User: The target is a bacterial methylated-DNA--protein-cysteine methyltransferase, a DNA repair protein. The binder is an antibody Fv with a heavy chain (HC) and a light chain (LC).

Target: MTPETSAPPLSPMQKIWHIVALIPEGRVASYGKIADYAGLPGRARYVSRALKQAPDSLALPWHRVINSQGKISFAKDTHPFQLQMSLLRSEGVQVNQGRIALSEYEWRPDMATLVLSMPF

Starting design: VH: QVQLVQSGAEVKKPGSSVKVSCKASGGVSGLSSSSWVRQAPGQGLEYLGEVLNGATITNYNKKFKGRVTITADKSTSTAYMELSSLRSEDTAVYYCARLDYRSISSTTGGDYWGQGTMVTVSS VL: DVVMTQSPLSLPVTLGQPASISCRSSQSLLDSLGDSLLNWFQQRPGQSPRRLIYKASIRASGVPDRFSGSGSGTDFTLKISRVEAEDVGVYYCMQSLFSPGTFGQGTKLEIK

Predicted complex (target, then binder):
Amino acid sequence: MTPETSAPPLSPMQKIWHIVALIPEGRVASYGKIADYAGLPGRARYVSRALKQAPDSLALPWHRVINSQGKISFAKDTHPFQLQMSLLRSEGVQVNQGRIALSEYEWRPDMATLVLSMPF
Amino acid sequence: QVQLVQSGAEVKKPGSSVKVSCKASGGVSGLSSSSWVRQAPGQGLEYLGEVLNGATITNYNKKFKGRVTITADKSTSTAYMELSSLRSEDTAVYYCARLDYRSISSTTGGDYWGQGTMVTVSS
Amino acid sequence: DVVMTQSPLSLPVTLGQPASISCRSSQSLLDSLGDSLLNWFQQRPGQSPRRLIYKASIRASGVPDRFSGSGSGTDFTLKISRVEAEDVGVYYCMQSLFSPGTFGQGTKLEIK
């Protein structure tokens, strides 16, 4: 059964917010993969901008977003780096010097289910 | 609405220790994170340190490292700052603060500060 | 530690006139997402500090529009477009990119 679509289509930025909100506790996704899931292949930098512009009310799990090499993007020994590492560890994710094993922790959504959850 | 309530004023002798509590009430989506700042009479603000995620990570101002211990108890929503080997220059108002960090590029959407705790160190 | 330097340290202002406070950081405060993690706090006489600005330019919740922040990297400015009586107090910049966070010396704003 497809969802009823009674709302306007999501903007590109809203699609990214929707995808990020779906990343489960204890899982991670790269900027590039989030862009792919949002129908915006090659737009990894746009994902970063979208996260910065997200309304606070969405409470997005931004800490679950990492780069394609499985690394936290902030420089080591900065506060944002330590905060993201702490949040991931509290969810059971092993973080070794800012690196996360994607083979172990990468979110792998069912693409058919994901596409059907989006308006249009 | 979040409120931070600190323990009462203390008068201490040099060489002793003080432990200030900071209890949070009201809901904000923050981890058991707290920051501690002090202000000596007539002086500016000075950062002491912080605890992240229930003391999983602690960061101390190196000026105070070794004398400052910052802890948190998630079950009571209470953070603690203990300063040991007190000196007269440690006389100050001690503030706790909690940051609201709802996105990675923002350390706050807003913040919350306790009322301050006066600690006086005199012989 | 990152050194934060404010100027001026004392700022007498006539009611209704603009005020401007500068803050310089000894290191770039730019993070990998392009945000500068520079904060401005206000401390009114006898009160706890209150955040006015974060990420150099974003007003915290409930802060009047007459407060604005600008700058990037190492050089930052807080502006008050029209000073009101309740704006009396001490203003601090603070970097939150590096641990430990560090404050500027403070700027005392007074009505002359």

Where does the antibody sit?

Advisor: It covers helices and a loop, mainly from target Ser73 to Ser86, along with Lys52 and Trp62. All structures and outcomes here are computed, and none is confirmed by experiment. Binder residues carry HC or LC, and the rest are the target's. Numbering is sequential along each chain, following no antibody scheme.

User: What comes of HC Thr56 to Asp with LC Gly101 to Leu?

Advisor: The pair outperforms the start in silico and becomes the working design. Neither old residue holds a steady contact. Now HC Asp56 forms a salt bridge with target Arg89, and LC Leu101 rests against target His79. Either the charge pairing or the added nonpolar surface could be responsible.

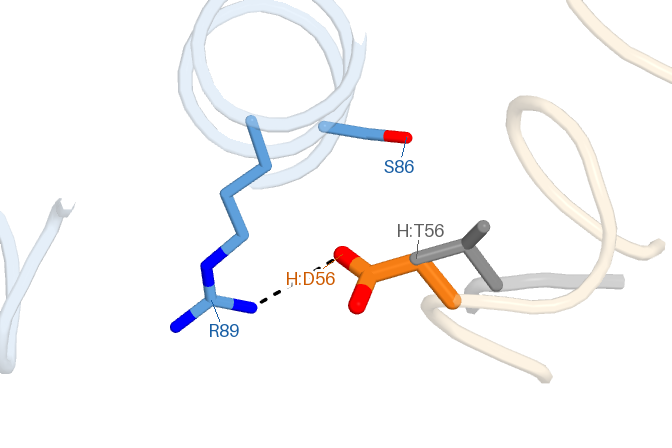
HC Thr56 to Asp near target Ser86 and Arg89, with the old side chain gray, the new one orange and target residues blue. Only one of the repeated predictions is pictured each time, with dashes for its possible hydrogen bonds; some don't hold up in repeat predictions, and the text doesn't count them.

User: And LC Ser32 to Gly with LC Leu101 to Asp?

Advisor: Predicted binding is about level, so the working design stays. Glycine gives up a hydrogen bond to the backbone of target Ser73, aspartate only grazes His79, and the Arg89 bridge goes. New backbone hydrogen bonds from LC Asp31 and LC Ser96 may compensate.

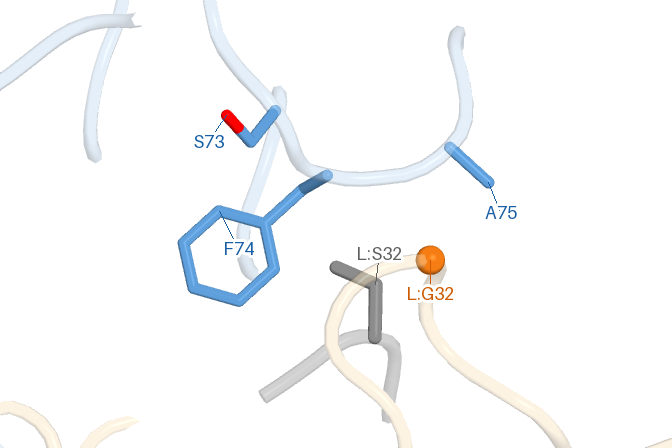
LC Ser32 to Gly beside target Ser73, Phe74 and Ala75.

User: What about HC Ile104 to Met and LC Phe98 to His?

Advisor: They are predicted to be harmless, but are not kept. Methionine stays against target Trp62 while trading Phe74 for Leu51, one hydrophobic neighbor for another. Histidine loses only faint contact with target Asp77 and Thr78.

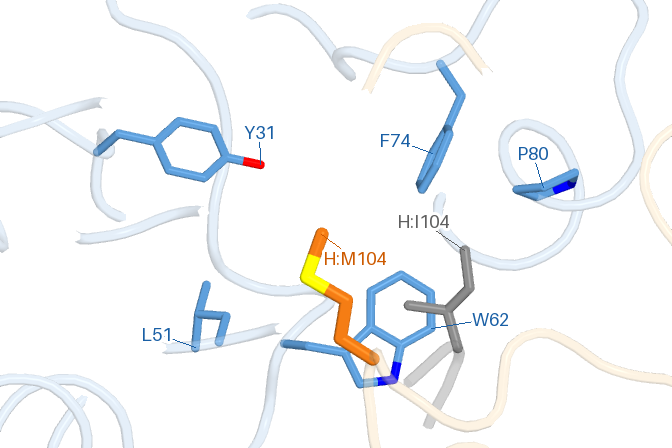
HC Ile104 to Met among target Leu51, Trp62 and Phe74.

User: Suppose HC Ile104 to Met comes with HC Thr107 to Lys and LC Ser32 to Pro.

Advisor: This step underperforms in silico and is dropped. Methionine swaps target Phe74 for Gln84, and lysine finds no steady partner. Proline leans on Phe74 but lacks serine's bond to Ser73, while HC Asn53 lets go of target Ser86. No single edit can be blamed.

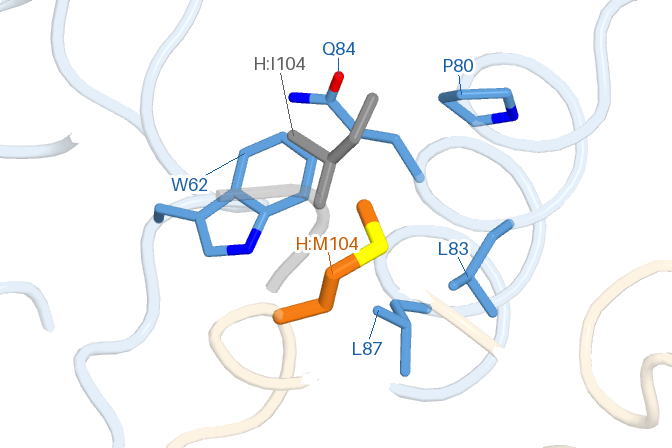
HC Ile104 to Met near target Trp62 and Gln84, with the old binder overlaid on the new pose.

User: How do HC Asp100 to Glu, HC Ile104 to Leu and LC Ser32 to Pro fare?

Advisor: They bring a predicted loss and are set aside. Glutamate only brushes target His79, leucine retains Trp62 and Phe74, and the Arg89 bridge disappears. Proline again removes the Ser73 bond. Since the glycine variant loses that bond without penalty, proline's rigid backbone is a plausible suspect.

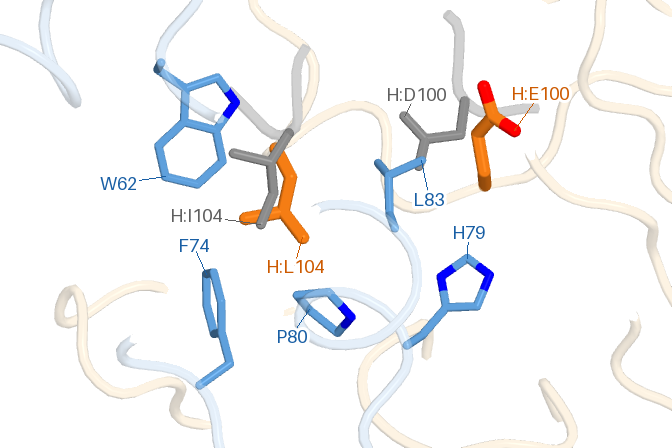
HC Ile104 to Leu and HC Asp100 to Glu near target Trp62, Phe74 and His79.

User: What do HC Ser106 to Ile and LC Gly34 to Ile do?

Advisor: They make little predicted difference, and neither is kept. HC Ile106 has no lasting contact. LC Ile34 reaches target Phe74 and LC Lys55 pairs with target Asp56, but hydrogen bonds to Ser73 and Lys52 vanish, perhaps cancelling the benefit.

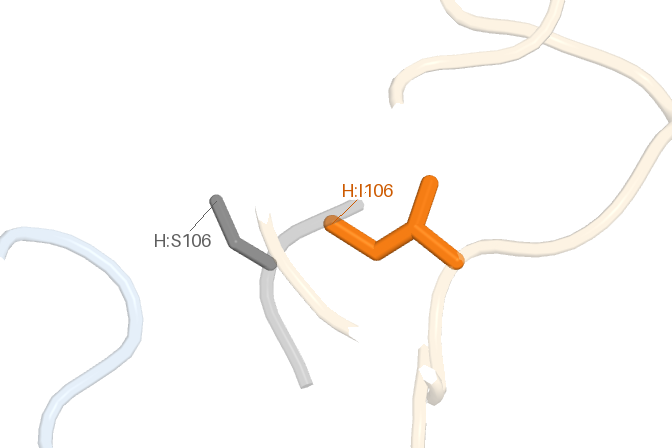
HC Ser106 to Ile, with the old binder overlaid on the new pose.

User: And HC Ser32 to Arg, HC Asn59 to Trp and LC Leu33 to Lys?

Advisor: That variant is predicted to bind far more weakly and is discarded. Arginine gains a hydrogen bond to target Ser90, and lysine one to Tyr31. However, tryptophan replaces a hydrogen bond to target Gln82 with simple packing, HC Leu52 loses Gln82, and the Arg89 bridge breaks. Bulk beside Gln82 or charge beside the aromatic Phe74 may be costly.

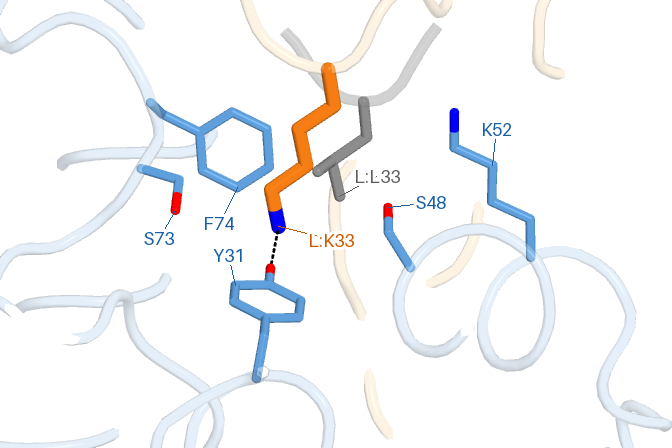
LC Leu33 to Lys near target Tyr31, Lys52 and Phe74.

User: What about HC Ser103 to Ile with LC Leu97 to Tyr?

Advisor: The pair ties in silico, leaving the working design unchanged. Isoleucine picks up target Leu83. Tyrosine, like leucine, lies against target Thr78 and Pro80 and keeps the backbone-to-backbone bond with His79, which needs no particular side chain.

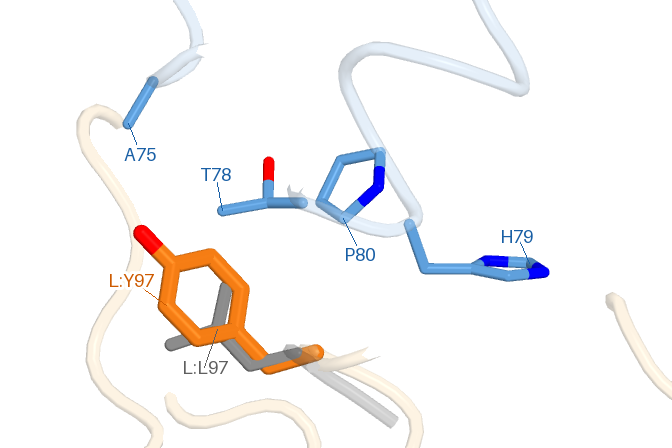
LC Leu97 to Tyr beside target Thr78, His79 and Pro80.

User: How about HC Ile104 to Leu, LC Leu33 to Phe and LC Ser99 to Asn?

Advisor: Together they are predicted to boost binding, and all enter the working design. LC Phe33 keeps leucine's contacts with target Lys52 and Phe74, and its broad ring also reaches Tyr31, Ser48 and Ser73. HC Leu104 holds target Trp62 and exchanges Phe74 for Leu51 and Lys52. LC Asn99 meets target His79 and hydrogen bonds to Gln82, which serine hardly reaches. Better filling of the surface probably helps, though the credit cannot be divided.

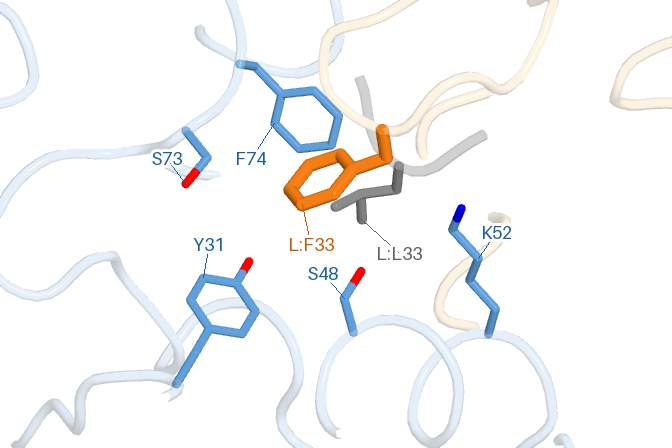
LC Leu33 to Phe among target Tyr31, Ser48, Lys52, Ser73 and Phe74.

User: What follows from HC Ile57 to Val and HC Thr107 to Lys?

Advisor: The predicted effect is neutral, so neither is adopted. The smaller valine still covers target Gln82 and Ser86. Lysine abandons threonine's contacts with target Trp62, His79 and Pro80 and sits near the like-charged Arg64 as the pose shifts. The contacts do not explain why this is tolerated.

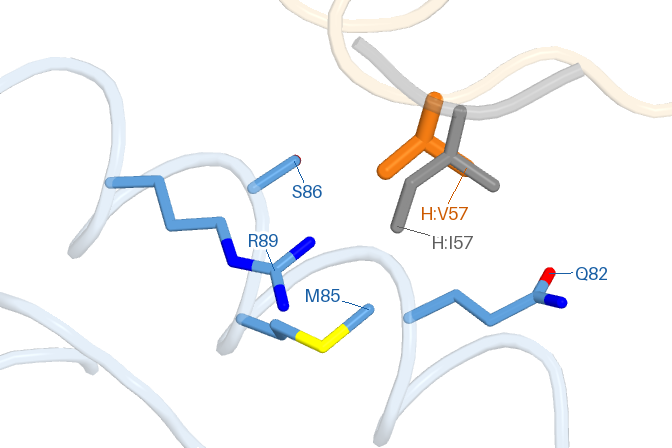
HC Ile57 to Val near target Gln82 and Ser86.

User: And HC Ser106 to Gln, HC Gly109 to Leu and LC Asn99 to Tyr?

Advisor: They roughly match the working design in silico and are not carried forward. Glutamine settles against target Trp62, while leucine finds no partner. Tyrosine spreads over target Thr78, His79 and Gln82, hydrogen bonding to His79 instead of Gln82. HC Thr107 loses its hold on Trp62 and His79, possibly offsetting this.

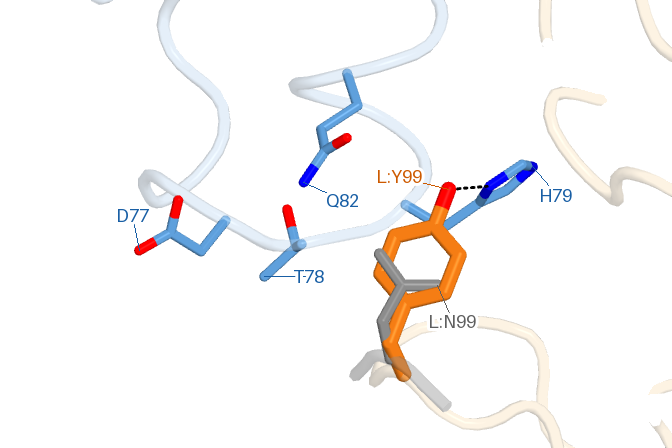
LC Asn99 to Tyr beside target Thr78, His79 and Gln82.

User: Suppose the edits are HC Arg102 to Tyr, LC Phe33 to Leu and LC Asn99 to Ser.

Advisor: They are predicted to diminish binding, so the working design stands. The antibody shifts, with tyrosine meeting target Phe74 and Pro80 instead of arginine's partner, Ala59. The LC reversions surrender target Tyr31, Ser48 and Ser73, plus asparagine's grip on His79 and Gln82, which plausibly contributes.

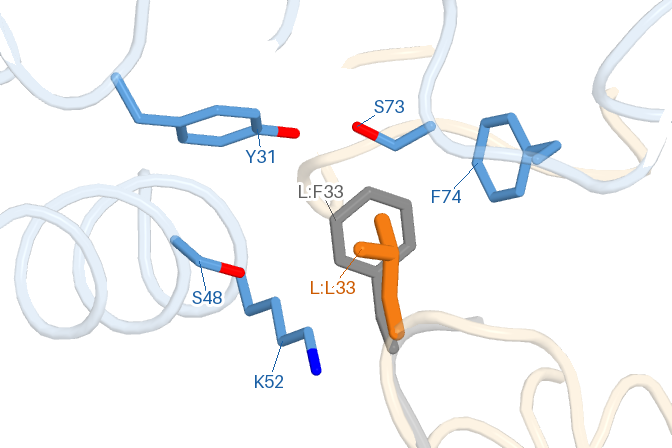
LC Phe33 to Leu near target Tyr31, Ser48 and Phe74.

User: What about HC Glu50 to Pro, HC Ile57 to Met and LC Asp31 to Ile?

Advisor: The predicted loss is large, and none is kept. Proline cannot supply glutamate's hydrogen bond to target His79, methionine leaves Gln82 and Ser86, and isoleucine only skims Phe74. The pose moves too, so the damage may be spread across the interface.

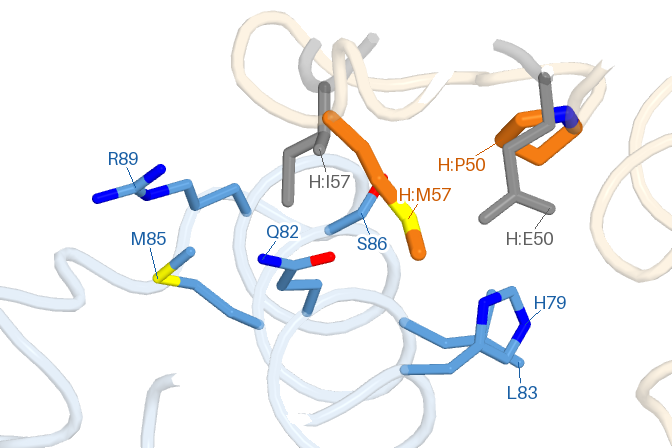
HC Ile57 to Met and HC Glu50 to Pro near target His79, Gln82 and Ser86.

User: How do LC Ser96 to Met and LC Leu97 to His compare?

Advisor: Predicted binding hardly changes, and the working design remains. Methionine, like serine, stays at the fringe of target His79 and Pro80. Histidine loses Pro80 but keeps Thr78 and the backbone bond to His79 despite a shifted pose, suggesting that this position accepts varied side chains.

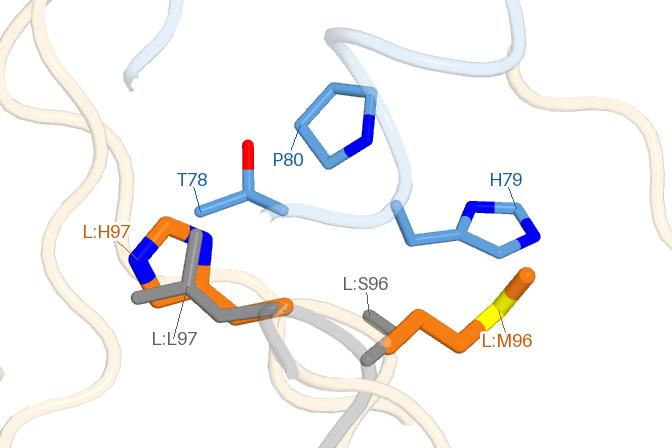
LC Leu97 to His and LC Ser96 to Met beside target Thr78, His79 and Pro80.

User: And HC Ser29 to Leu with LC Asn99 to Tyr?

Advisor: This variant is predicted to bind more tightly and becomes the working design. HC position 29 has no steady contact before or after. Tyrosine lies against target His79 and Gln82 without asparagine's hydrogen bond. HC Leu52 gains target Leu83, and HC Tyr101 trades Trp62 and Leu87 for His79 and Leu83. That repacking may help, but the same tyrosine edit gives no predicted gain in its earlier combination, so the cause is uncertain.

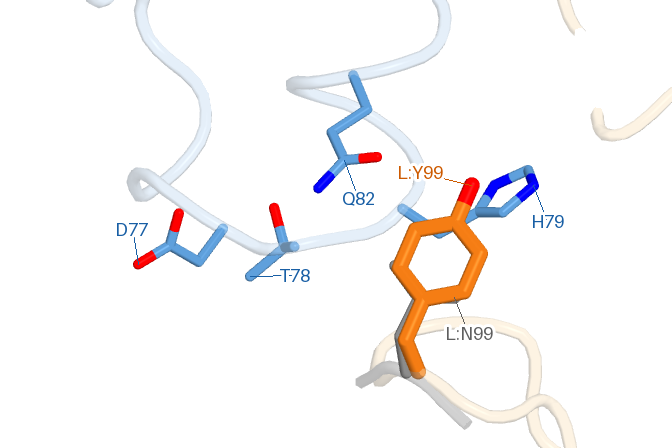
LC Asn99 to Tyr near target His79 and Gln82.

User: What comes of HC Tyr101 to Leu with LC Phe33 to Leu?

Advisor: The pair underperforms by a wide margin in silico and is dropped. HC Leu101 keeps target His79 but misses Leu83. LC Leu33 retains only target Phe74, losing even the backbone bond to Lys52. Leucine presumably cannot span what the rings cover, although this step does not separate the two edits.

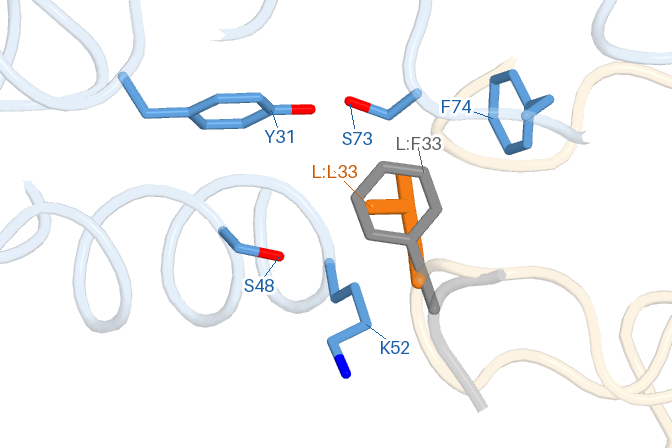
LC Phe33 to Leu among target Tyr31, Lys52 and Phe74.

User: Which design is best overall?

Advisor: The one carrying HC Ser29 to Leu, HC Thr56 to Asp, HC Ile104 to Leu, LC Leu33 to Phe, LC Ser99 to Tyr and LC Gly101 to Leu. It far outperforms the start in silico, with a confidently predicted interface.

Its sequence: VH: QVQLVQSGAEVKKPGSSVKVSCKASGGVLGLSSSSWVRQAPGQGLEYLGEVLNGADITNYNKKFKGRVTITADKSTSTAYMELSSLRSEDTAVYYCARLDYRSLSSTTGGDYWGQGTMVTVSS VL: DVVMTQSPLSLPVTLGQPASISCRSSQSLLDSFGDSLLNWFQQRPGQSPRRLIYKASIRASGVPDRFSGSGSGTDFTLKISRVEAEDVGVYYCMQSLFYPLTFGQGTKLEIK

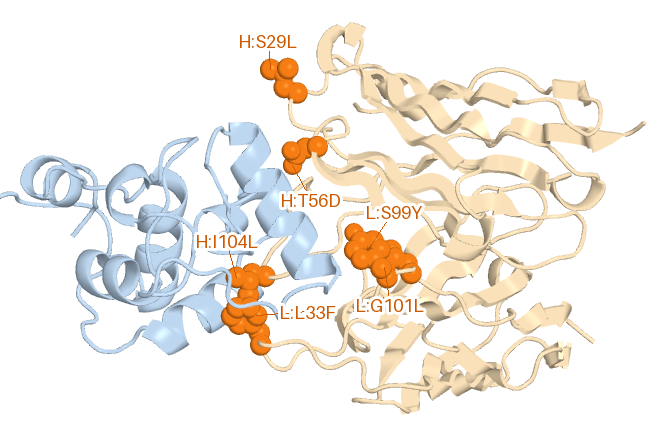
The whole final complex, with the target pale blue, the binder pale orange and side chains that differ from the start as orange spheres.

User: What does this target want from a binder?

Advisor: The predictions favor aromatic rings at LC 33, spanning target Tyr31, Ser48 and Phe74, and at HC 101, against His79 and Leu83. They favor a hydrophobic side chain at HC 104 beside Trp62, and close company for His79 and Gln82: packing from LC Tyr99 and LC Leu101, with hydrogen bonds from HC Glu50, HC Asn59 and the LC 97 backbone. Opposite charges complete the modelled fit, with LC Asp35 at target Lys52, HC Arg102 at target Asp56, and HC Asp56 touching target Arg89, though no longer as a salt bridge.

They disfavor combinations that put proline at LC 32 or HC 50, lysine at LC 33 or tryptophan at HC 59, or that replace the rings at LC 33 and HC 101 with leucine. Because the edits always come in groups, each single-position preference remains an inference.